The binder, an antibody Fv, covered a helix, neighbouring β-strands and a connecting loop on acetolactate synthase from a Planctomycetota bacterium. The structures and binding effects described here came from computation, not measurement.

Target sequence: MTMMHTITVVLDAQAATIQRLLGVVRRRGFELMRLDVSRTCSDGLFQARLRVRGSRRAETLIRQIANIVEVQQVALIQAASIRAA

Starting design: VH: EVQLVESGGDLVKPGGSLKLSCAASGFTVINYRMSWVRQTPDKRLEWVATIRKGSDETYYPDTVKGRFTISRDNAKNTLYLQMSSLKSEDTAMYYCTRHGPSPFEGGGGMDYWGQGTSVTVSS VL: NIMMTQSPSSLAVSAGEKVTMNCKSSQSLYDSIFEANSLAWYQQKPGQSPKLLIYWASNRYSGVPDRFTGSGSGTDFTLTISSVQTEDLAVYYCHQDLSPSSQTFGGGTKLEIK

This is the structural model for those sequences.
């Protein structure tokens, strides 16, 4: 079953950090549908909101994102299911 | 297996100093937000220090700011709490804690705690 | 500084009964970045270290029995044990972690089993 997931990530605002995040998304077989990145009010942090689509369980993606040392916190915002096309 | 083992608790006089250690195994401390939490004799829990994942940025409540310093040694996979200018109200069991980084690993909650090390500050 | 108030301070029930305990914060614990309340519940059995039960107000930590339910939002939160077991004898603490510079525990609720 293909599902849409919204993921919020707070991460260090360094040159390669967004690239590393997107690399994990791709390697885990998720399609990136939307990416919003903004600097938080805190020094040196990005807030990234990702909308991804995939049929694999989001748990493995979330654990891999959390393993990135520059990622401070990751959350799965309420998932909405989509039927497989 | 994740384990946290505190050591270094002792009896000290007011104004004294003490350094607590927390040996971590089963995970790499730099990859997790880590905290010290103390439990006073009346069983209240008080947060006393946090060190950020991936950096040396640290945070403290006003009650200990300027007196306590959290640090870690990544090579030894060990967390420290350096305490100075100790007061009788610092008497407590001191716990080392790990915060979960994701909704599947505790959502920022302290998912692992050590057994604690006892600190007594008295004349 | 966010104050956390728990009630009752203690209670005693028979095994099998439903228990509800409350936690109030002096300001909202809603985190707009994560769209969740930054509230956790911990269980401390006699002679043991605290253990995480509930995070983000309502998510059960791995291995926590489903008789434990967290609920609430904003400033008012509840931990419910639907059918208390003898091993649930403990002190229960709520905890807020809304910002990196502030963490606060409630004063605890002691649960005794008759």
């Amino acid at each position: 079953m293909t599902m849409m997931h919204t993921i919020t990530v707070v991460l260090d605002a360094q040159a390669a950090t967004i690239q590393r995040l997107l690399g994990v998304v791709r390697r885990r077989g998720f399609e990136l549908m939307r990416l919003d990145v903004s600097r938080t009010c805190s020094d040196g942090l990005f807030q990234a909101r990702l909308r991804v689509r995939g049929s694999r369980r989001a748990e493995t993606l979330i654990r891999q994102i959390a393993n990135i040392v520059e990622v401070q916190q990751v959350a799965l915002i309420q998932a909405a299911s989509i039927r497989a096309a | 297996e994740v384990q946290l083992v505190e050591s270094g608790g002792d009896l000290v006089k007011p104004g004294g100093s003490l350094k607590l250690s927390c040996a971590a195994s089963g995970f790499t401390v730099i990859n997790y937000r880590m905290s010290w939490v103390r439990q006073t004799p009346d069983k209240r829990l008080e947060w006393v220090a946090t060190i950020r994942k991936g950096s040396d940025e640290t945070y403290y409540p006003d009650t200990v700011k300027g007196r306590f310093t959290i640090s870690r040694d990544n090579a030894k996979n060990t967390l420290y709490l350096q305490m100075s200018s100790l007061k009788s109200e610092d008497t407590a069991m001191y716990y080392c804690t790990r915060h979960g980084p994701s909704p599947f690993e505790g959502g920022g909650g302290m998912d692992y705690w050590g057994q604690g090390t006892s600190v007594t500050v008295s004349s | 500084n966010i104050m956390m108030t728990q009630s009752p301070s203690s209670l005693a029930v028979s095994a099998g009964e439903k228990v509800t305990m409350n936690c109030k914060s002096s300001q909202s614990l809603y985190d707009s970045i994560f769209e969740a309340n930054s509230l956790a519940w911990y269980q401390q059995k006699p002679g043991q270290s605290p253990k995480l039960l509930i995070y983000w107000a309502s998510n059960r930590y791995s291995g926590v029995p489903d008789r434990f339910t967290g609920s609430g939002s904003g400033t008012d939160f509840t931990l419910t044990i639907s059918s208390v077991q003898t091993e649930d004898l403990a002190v229960y603490y709520c905890h807020q972690d809304l910002s990196p510079s502030s963490q606060t525990f409630g004063g605890g609720t002691k649960l005794e089993i008759k």

Numbering ran sequentially along each chain, and residues without a VH or VL label belong to the target. Initially, CDR-H3 lay against the helix around Ile62, CDR-H2 reached Asp12 and the loop around Val69, and CDR-L1 rested on the strands. Each mutant was compared with the template, the best design up to that point.

## Mutant 1

Given VH Asn31Asp + VH Ser102Gly + VL Phe34Tyr, the binder was predicted to bind far worse. No reliable pose emerged. VL Phe34 had covered Thr8, Val10 and Gln73 to Ala75, where an added hydroxyl might have been awkward to bury. Both VH residues had only grazed the target, but their changes could also have contributed.

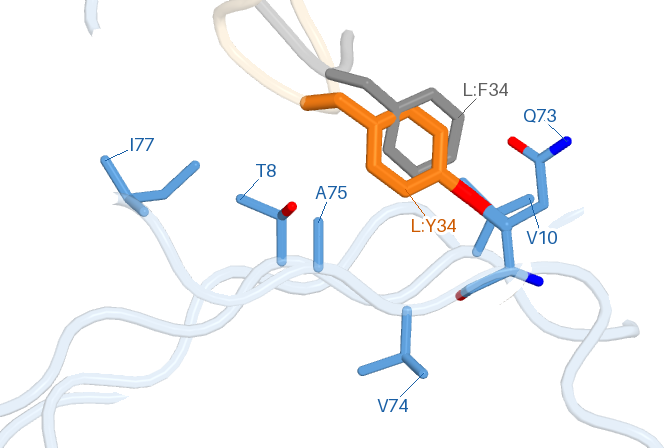
VL Phe34Tyr near Thr8, Val10 and Gln73, with the old side chain gray, the new one orange and target residues blue. Only one of the repeated predictions is pictured each time, with dashes for its possible hydrogen bonds; the text counts only contacts that most of the models share.

## Mutant 2

Modelled against the target, VH Gly54Tyr + VH Phe104Ile placed far below the template. VH Phe104 had rested on helix residues Glu59 and Ile62, while VH Gly54 skimmed Val69. Losing one ring or adding the other might have hurt, but the complex was too uncertain to tell.

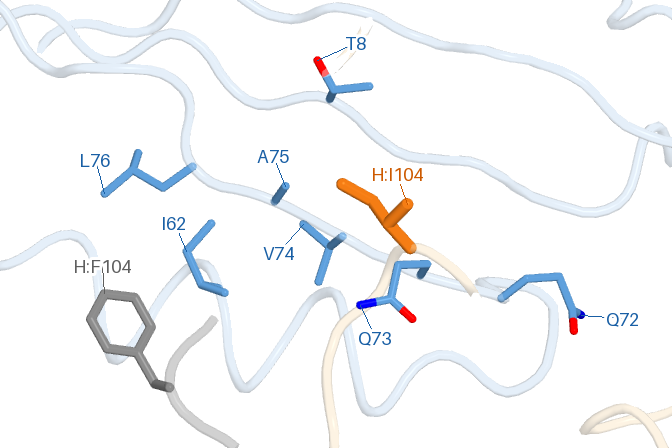
VH Phe104Ile laid onto the earlier design's pose, near Ile62, Val74 and Leu76.

## Mutant 3

With VH Gly54Tyr + VH Ser102Thr, predicted recognition deteriorated sharply, again without a dependable pose. VH Ser102 had brushed Ile62 and Ala66. The tyrosine shared with the previous mutant suggested limited room beside Val69, or a backbone needing glycine, although it was never tested alone.

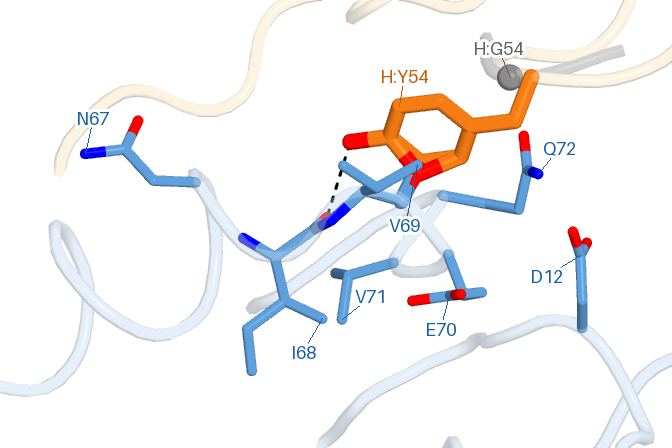
VH Gly54Tyr near Asn67, Val69 and Glu70.

## Mutant 4

The VH Asp56Ser mutant was computed to bind far less tightly than the template and could not be placed reliably. This CDR-H2 aspartate had no stable contact with the target, so the contacts left the loss unexplained.

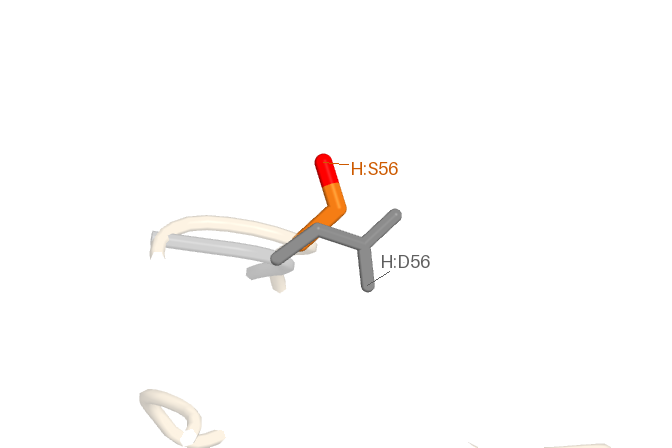
VH Asp56Ser, with no target residue close enough to draw.

## Mutant 5

Carrying VH Phe104Tyr + VH Gly109Ala + VL Phe34Ile, the binder was predicted to be stronger, and it became the template. VH Tyr104 kept Glu59 and Ile62 and also lay against Arg63, plausibly because a ring with a polar tip suited this partly charged helix face. The smaller VL Ile34 retained only Gln73 and Ala75, and VH position 109 stayed out of contact.

Elsewhere, VL Trp56 settled against Ala75, while VH Arg52 lost its hydrogen bond to Gln72. No single change could be credited.

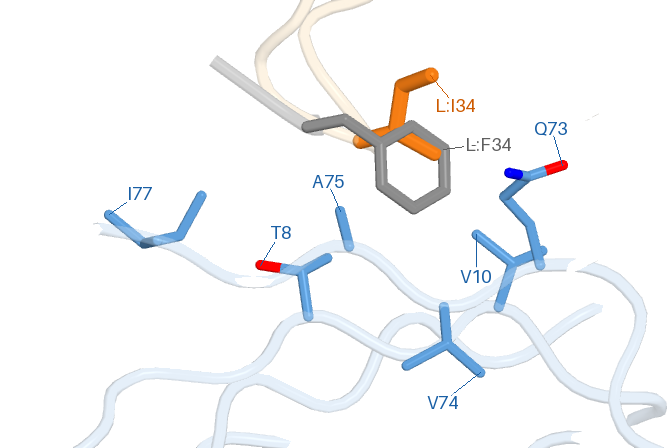
VL Phe34Ile near Val10, Gln73 and Ala75.

## Mutant 6

For VH Tyr59Lys + VL Asp31Ser, the computed result was a gain in binding, and both changes entered the template. Neither position touched the target consistently before or after. Both changes made the binder's net charge more positive, but the contacts offered no explanation.

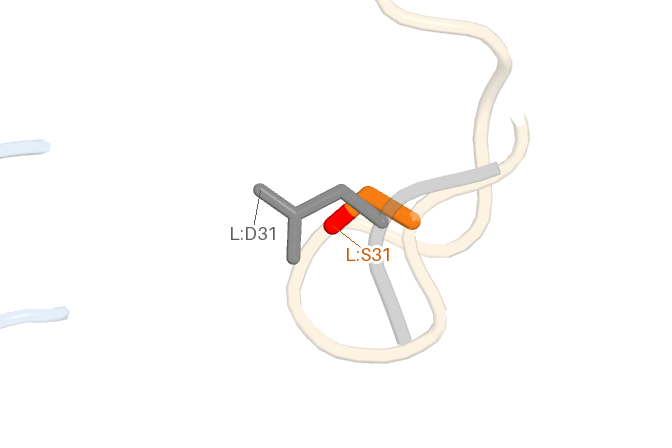
VL Asp31Ser, with no target residue within drawing range.

## Mutant 7

Given VH Asn31Tyr + VH Pro101Ile + VH Tyr104His, the binder was expected to bind worse. VH Tyr31 leaned on Val69, and VH Ile101 added packing on Ala66 and Gln72 while preserving the backbone hydrogen bonds to Gln73 and Val74. VH His104 hydrogen-bonded to Arg63 but gave up Glu59 and Ile62, and VH Pro103 also left Ile62. Uncovering that hydrophobic residue may have outweighed the additions.

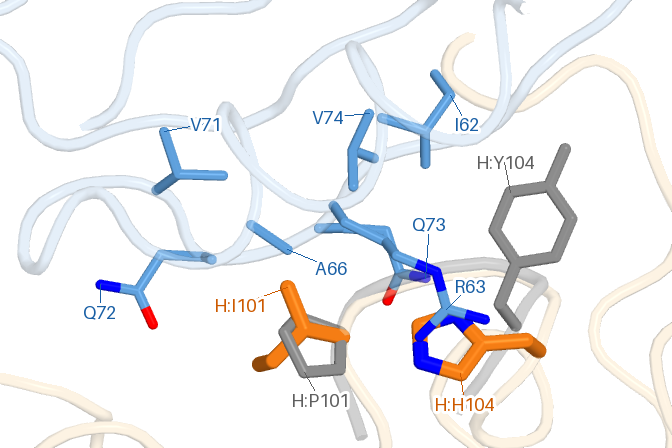
VH Pro101Ile + VH Tyr104His near Ile62, Arg63, Ala66 and Gln73.

## Mutant 8

Prediction put VH Asn31Phe + VH Gly54Thr + VH Gly108Ser far below the template, with no trustworthy pose. The original residues had made only glancing contact: VH Asn31 with Asn67 and Val69, VH Gly54 with Val69, and VH Gly108 with Gln73. Every replacement was larger, so crowding or lost glycine flexibility was a possible cause.

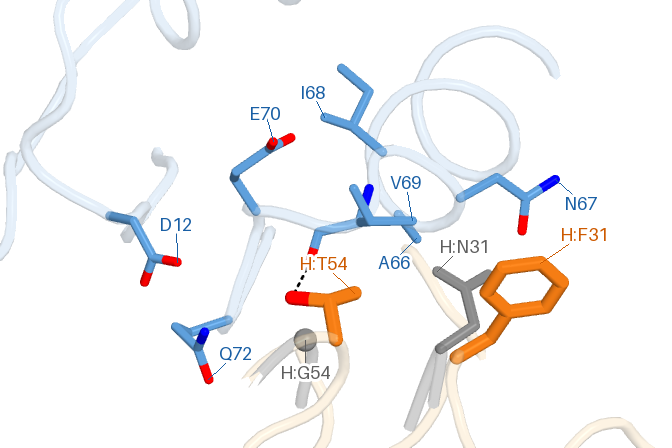
VH Gly54Thr + VH Asn31Phe near Asn67, Val69 and Glu70.

## Mutant 9

When VH Asn31Gly + VH Arg52Asn + VH Pro101Tyr were made, modelled recognition deteriorated severely and the pose became uncertain. Neutral asparagine could not reproduce the salt bridge from VH Arg52 to Asp12. Tyrosine might also have disturbed the backbone bonds from VH position 101 to Gln73 and Val74, though isoleucine had kept them. VH Asn31 had been only marginally engaged.

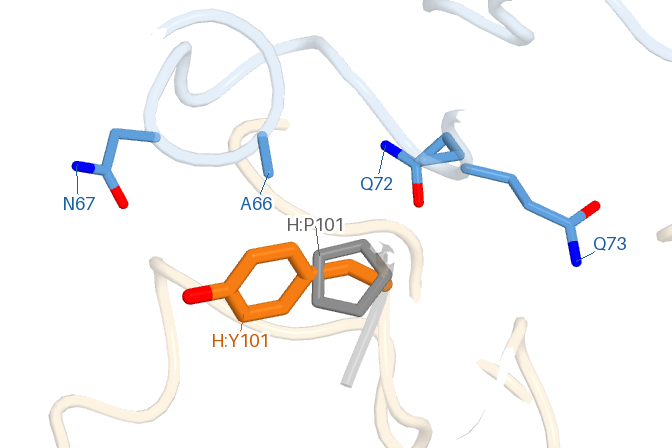
VH Pro101Tyr near Ala66, Asn67, Gln72 and Gln73.

## Mutant 10

The VL Ile33Leu mutant was predicted to bind more tightly and became the template. Isoleucine had packed on Gln47, whereas leucine reached Val10 and Thr40 while keeping the backbone hydrogen bond to Gln47. New hydrogen bonds joined the VL Ser32 backbone to Gln47 and VL Glu35 to Thr8. Moving the side-chain branch one carbon outward apparently seated CDR-L1 better on the strands.

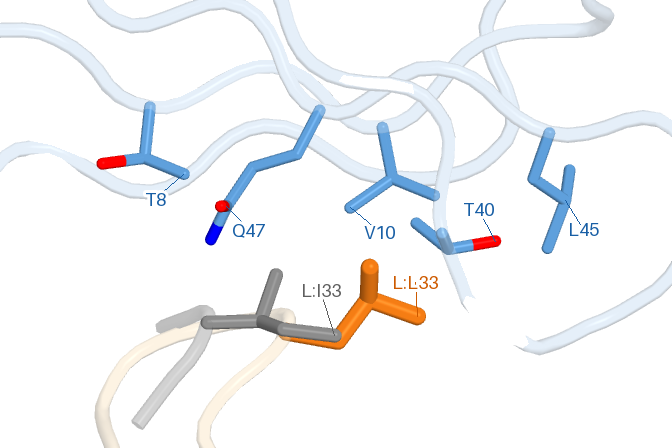
VL Ile33Leu near Val10, Thr40 and Gln47.

## Mutant 11

Carrying VH Glu105Ile, the binder was modelled as far weaker and lacked a convincing pose. VH Glu105 had formed a salt bridge with Arg63 in the starting design, but now only skirted Arg63 and Ala66. Such light contact did not explain the loss, though an acid may still have been useful near that arginine.

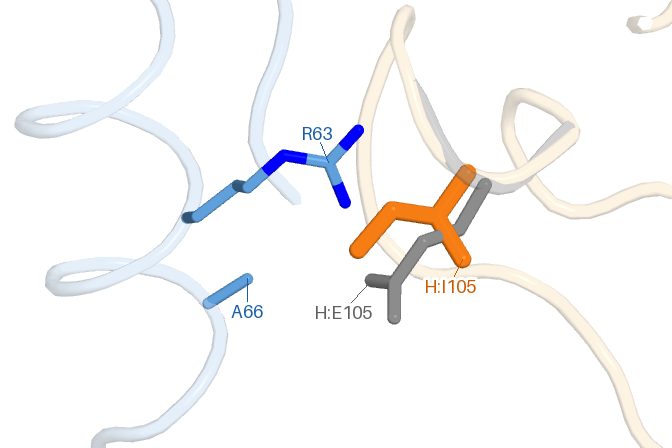
VH Glu105Ile near Arg63 and Ala66.

## Mutant 12

For VH Glu105Tyr + VL Ile34Phe, the predicted result was a large loss of binding. VH Tyr105 rested on Ala66, and VL Phe34 spread from Gln73 onto Thr8, Val10, Ala75 and Ile77. The pose shifted, giving VL Leu33 new contacts with Thr8 and Arg49. Meanwhile, VH Pro101 lost its backbone bond to Val74, VH Pro103 left Val74, and VH Tyr104 left Arg63. The extra VL contact seemingly failed to compensate for loosening CDR-H3.

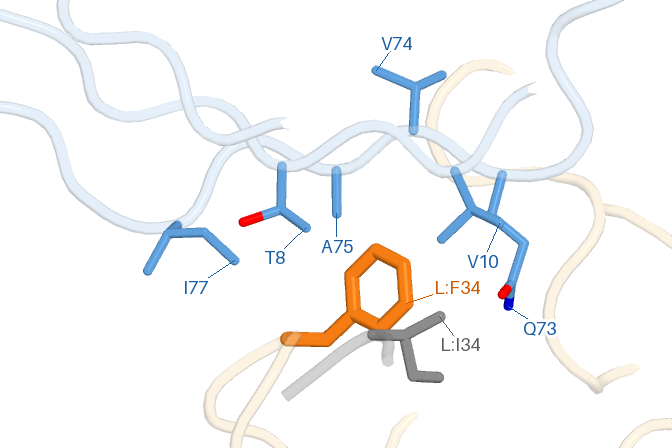
VL Ile34Phe near Thr8, Val10, Gln73, Ala75 and Ile77.

## Mutant 13

Given VH Arg52Met, the binder was expected to bind worse. Arginine had paired with Asp12 and lain against Gln72; methionine lost the salt bridge and scarcely reached Gln72. VH Pro101 gained Ala66, but VH Pro103 slipped off Val74. Since methionine is long but neutral, this single change suggested that the charge mattered.

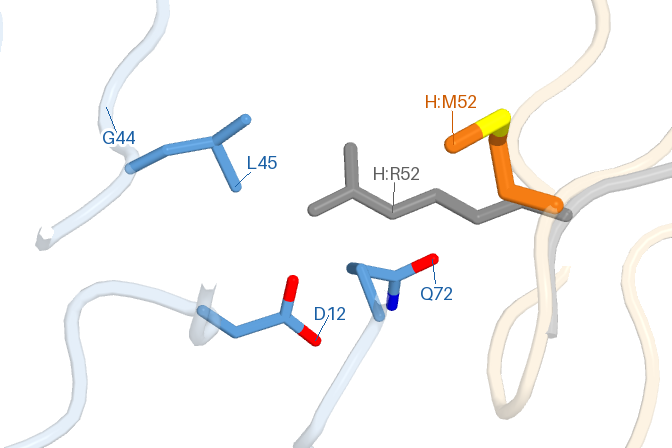
VH Arg52Met near Asp12 and Gln72.

## Mutant 14

In the modelling, VH Tyr104Lys placed far below the template. Lysine stayed against Glu59 without forming a salt bridge, and lost Ile62 and Arg63. VH Arg52 also left Gln72, and VH Pro103 left Val74. A flexible cation was probably a poor substitute for a broad ring, especially beside the positive Arg63.

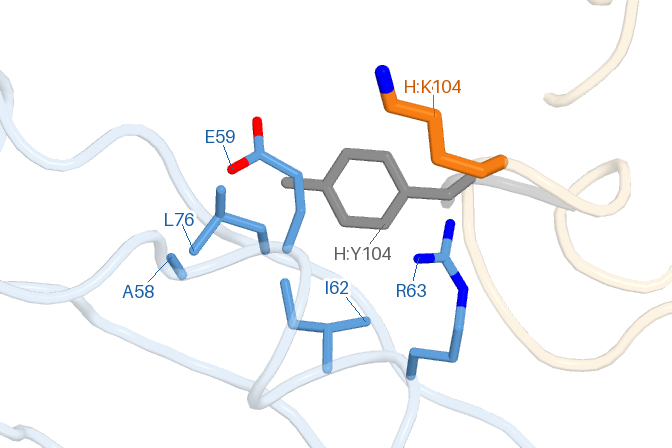
VH Tyr104Lys near Glu59, Ile62 and Arg63.

## Mutant 15

With VH Pro103Asp + VH Tyr104Ala + VH Gly107His, computed recognition fell steeply and no pose was dependable. Aspartate put a charge where proline had met the nonpolar Ile62, Val74 and Ala75, and alanine removed the ring from the helix. Histidine replaced a glycine whose backbone had bonded to Gln73. Any of these could have been costly.

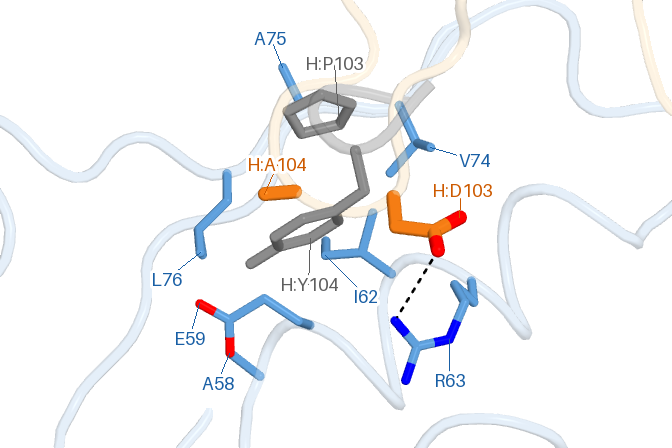
VH Tyr104Ala + VH Pro103Asp near Ile62, Arg63 and Val74.

## Mutant 16

The VH Lys53Ile + VH Pro103Ser mutant was predicted to bind far less tightly, with its placement unresolved. VH Lys53 had packed on Val69 and Val71 and hydrogen-bonded to the backbone of Ala66, Ile68 and Val71. Isoleucine had no amino group to offer those carbonyls, and serine lacked proline's rigid, nonpolar ring. Their effects could not be separated.

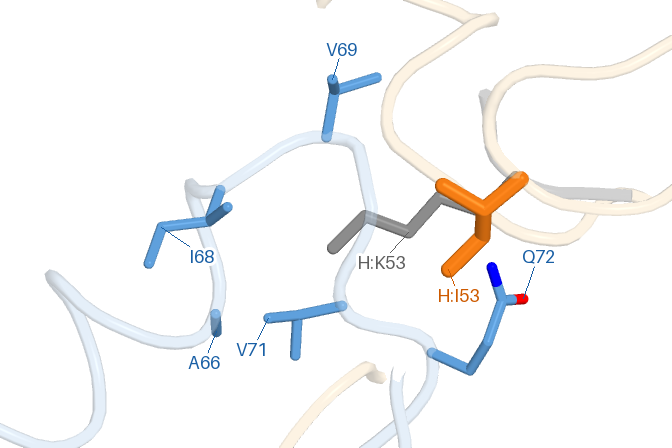
VH Lys53Ile near Ala66, Ile68, Val69 and Val71.

## Mutant 17

Carrying VH Pro103Tyr + VH Tyr104Ile + VL Glu35Arg, the binder was expected to be far weaker, and it found no reliable pose. VL Glu35 had hydrogen-bonded to Thr8 and paired with Arg49, which an arginine would likely repel. The VH changes also replaced both residues covering Ile62, so the cause remained open.

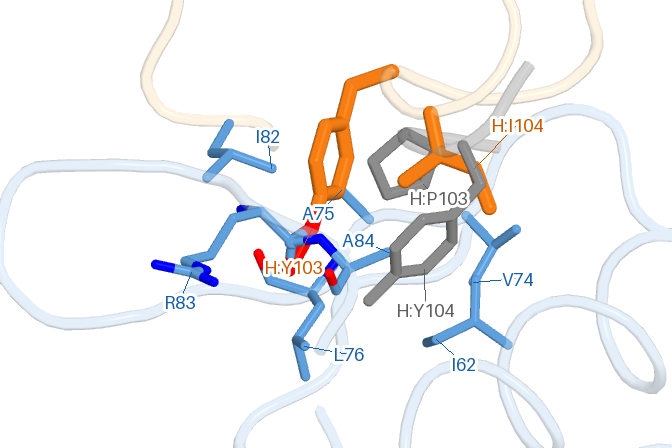
VH Pro103Tyr + VH Tyr104Ile near Ile62, Val74 and Leu76.

## Mutant 18

For VH Gly107Tyr + VL Leu33Lys + VL Glu35Tyr, the modelled result was a large loss of binding. VH Tyr107 lost the backbone bond to Gln73 and only brushed Gln73 and Val74. VL Lys33 traded Val10, Thr40 and Gln47 for a salt bridge with Asp43 and a backbone bond to Thr8. VL Tyr35 packed on Thr8 and Ile77, but its salt bridge to Arg49 gave way to a hydrogen bond. The new contacts apparently did not repay those surrendered.

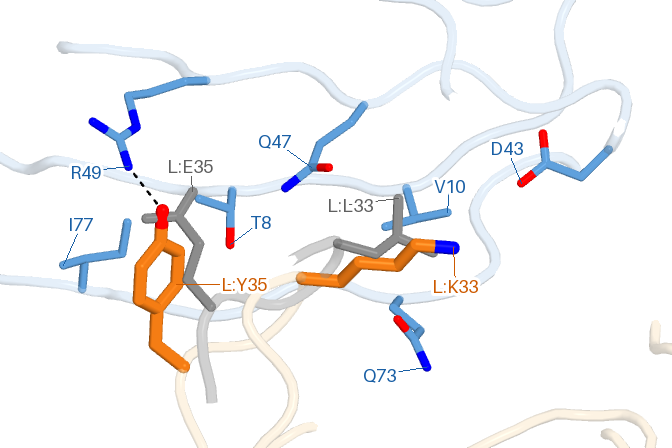
VL Leu33Lys + VL Glu35Tyr near Thr8, Val10, Asp43 and Arg49.

## What the target wanted

The best design was mutant 10, carrying VH Tyr59Lys + VH Phe104Tyr + VH Gly109Ala + VL Asp31Ser + VL Ile33Leu + VL Phe34Ile. It was predicted to bind far better than the starting design, with a confidently modelled interface.

Its sequence: VH: EVQLVESGGDLVKPGGSLKLSCAASGFTVINYRMSWVRQTPDKRLEWVATIRKGSDETKYPDTVKGRFTISRDNAKNTLYLQMSSLKSEDTAMYYCTRHGPSPYEGGGAMDYWGQGTSVTVSS VL: NIMMTQSPSSLAVSAGEKVTMNCKSSQSLYSSLIEANSLAWYQQKPGQSPKLLIYWASNRYSGVPDRFTGSGSGTDFTLTISSVQTEDLAVYYCHQDLSPSSQTFGGGTKLEIK

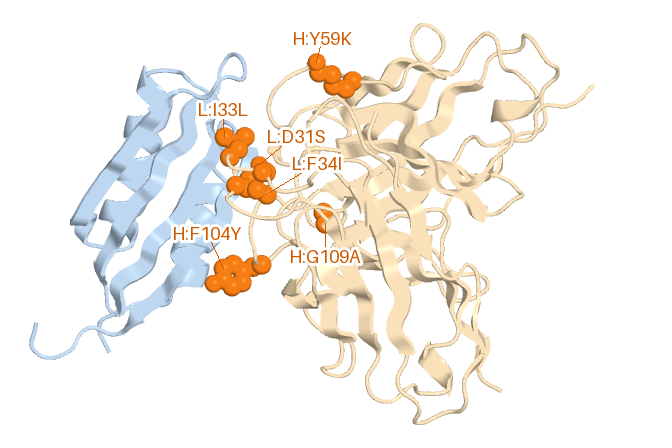
The whole final complex, with the target pale blue, the binder pale orange and side chains differing from the start as orange spheres.

On the helix side, the predictions favored tyrosine at VH 104 across Glu59, Ile62 and Arg63, and compact, nonpolar VH Pro103 against Ile62, Val74 and Ala75. The backbones of VH Pro101 and VH Gly107 held the strand around Gln73. CDR-H2 was best left with long, positive side chains: VH Arg52 for Asp12 and VH Lys53 for the carbonyls of Ala66, Ile68 and Val71.

Across the strands, they favored leucine at VL 33 over Val10 and Thr40, and an acid at VL 35 facing Arg49, with VL Ile34 on Gln73 and VL Trp56 on Ala75. Support was most direct for VH Arg52, VH Tyr104 and VL Leu33, each compared with an alternative in a single change.

The predictions argued against neutralizing VH Arg52, putting lysine at VH 104, or swapping VH Asp56 for serine or VH Glu105 for isoleucine, however little those acids touched the target. Less certainly, they disfavored enlarging VH Gly54 or VH Gly107, and adding contacts at the expense of the CDR-H3 hold on Ile62 and Val74.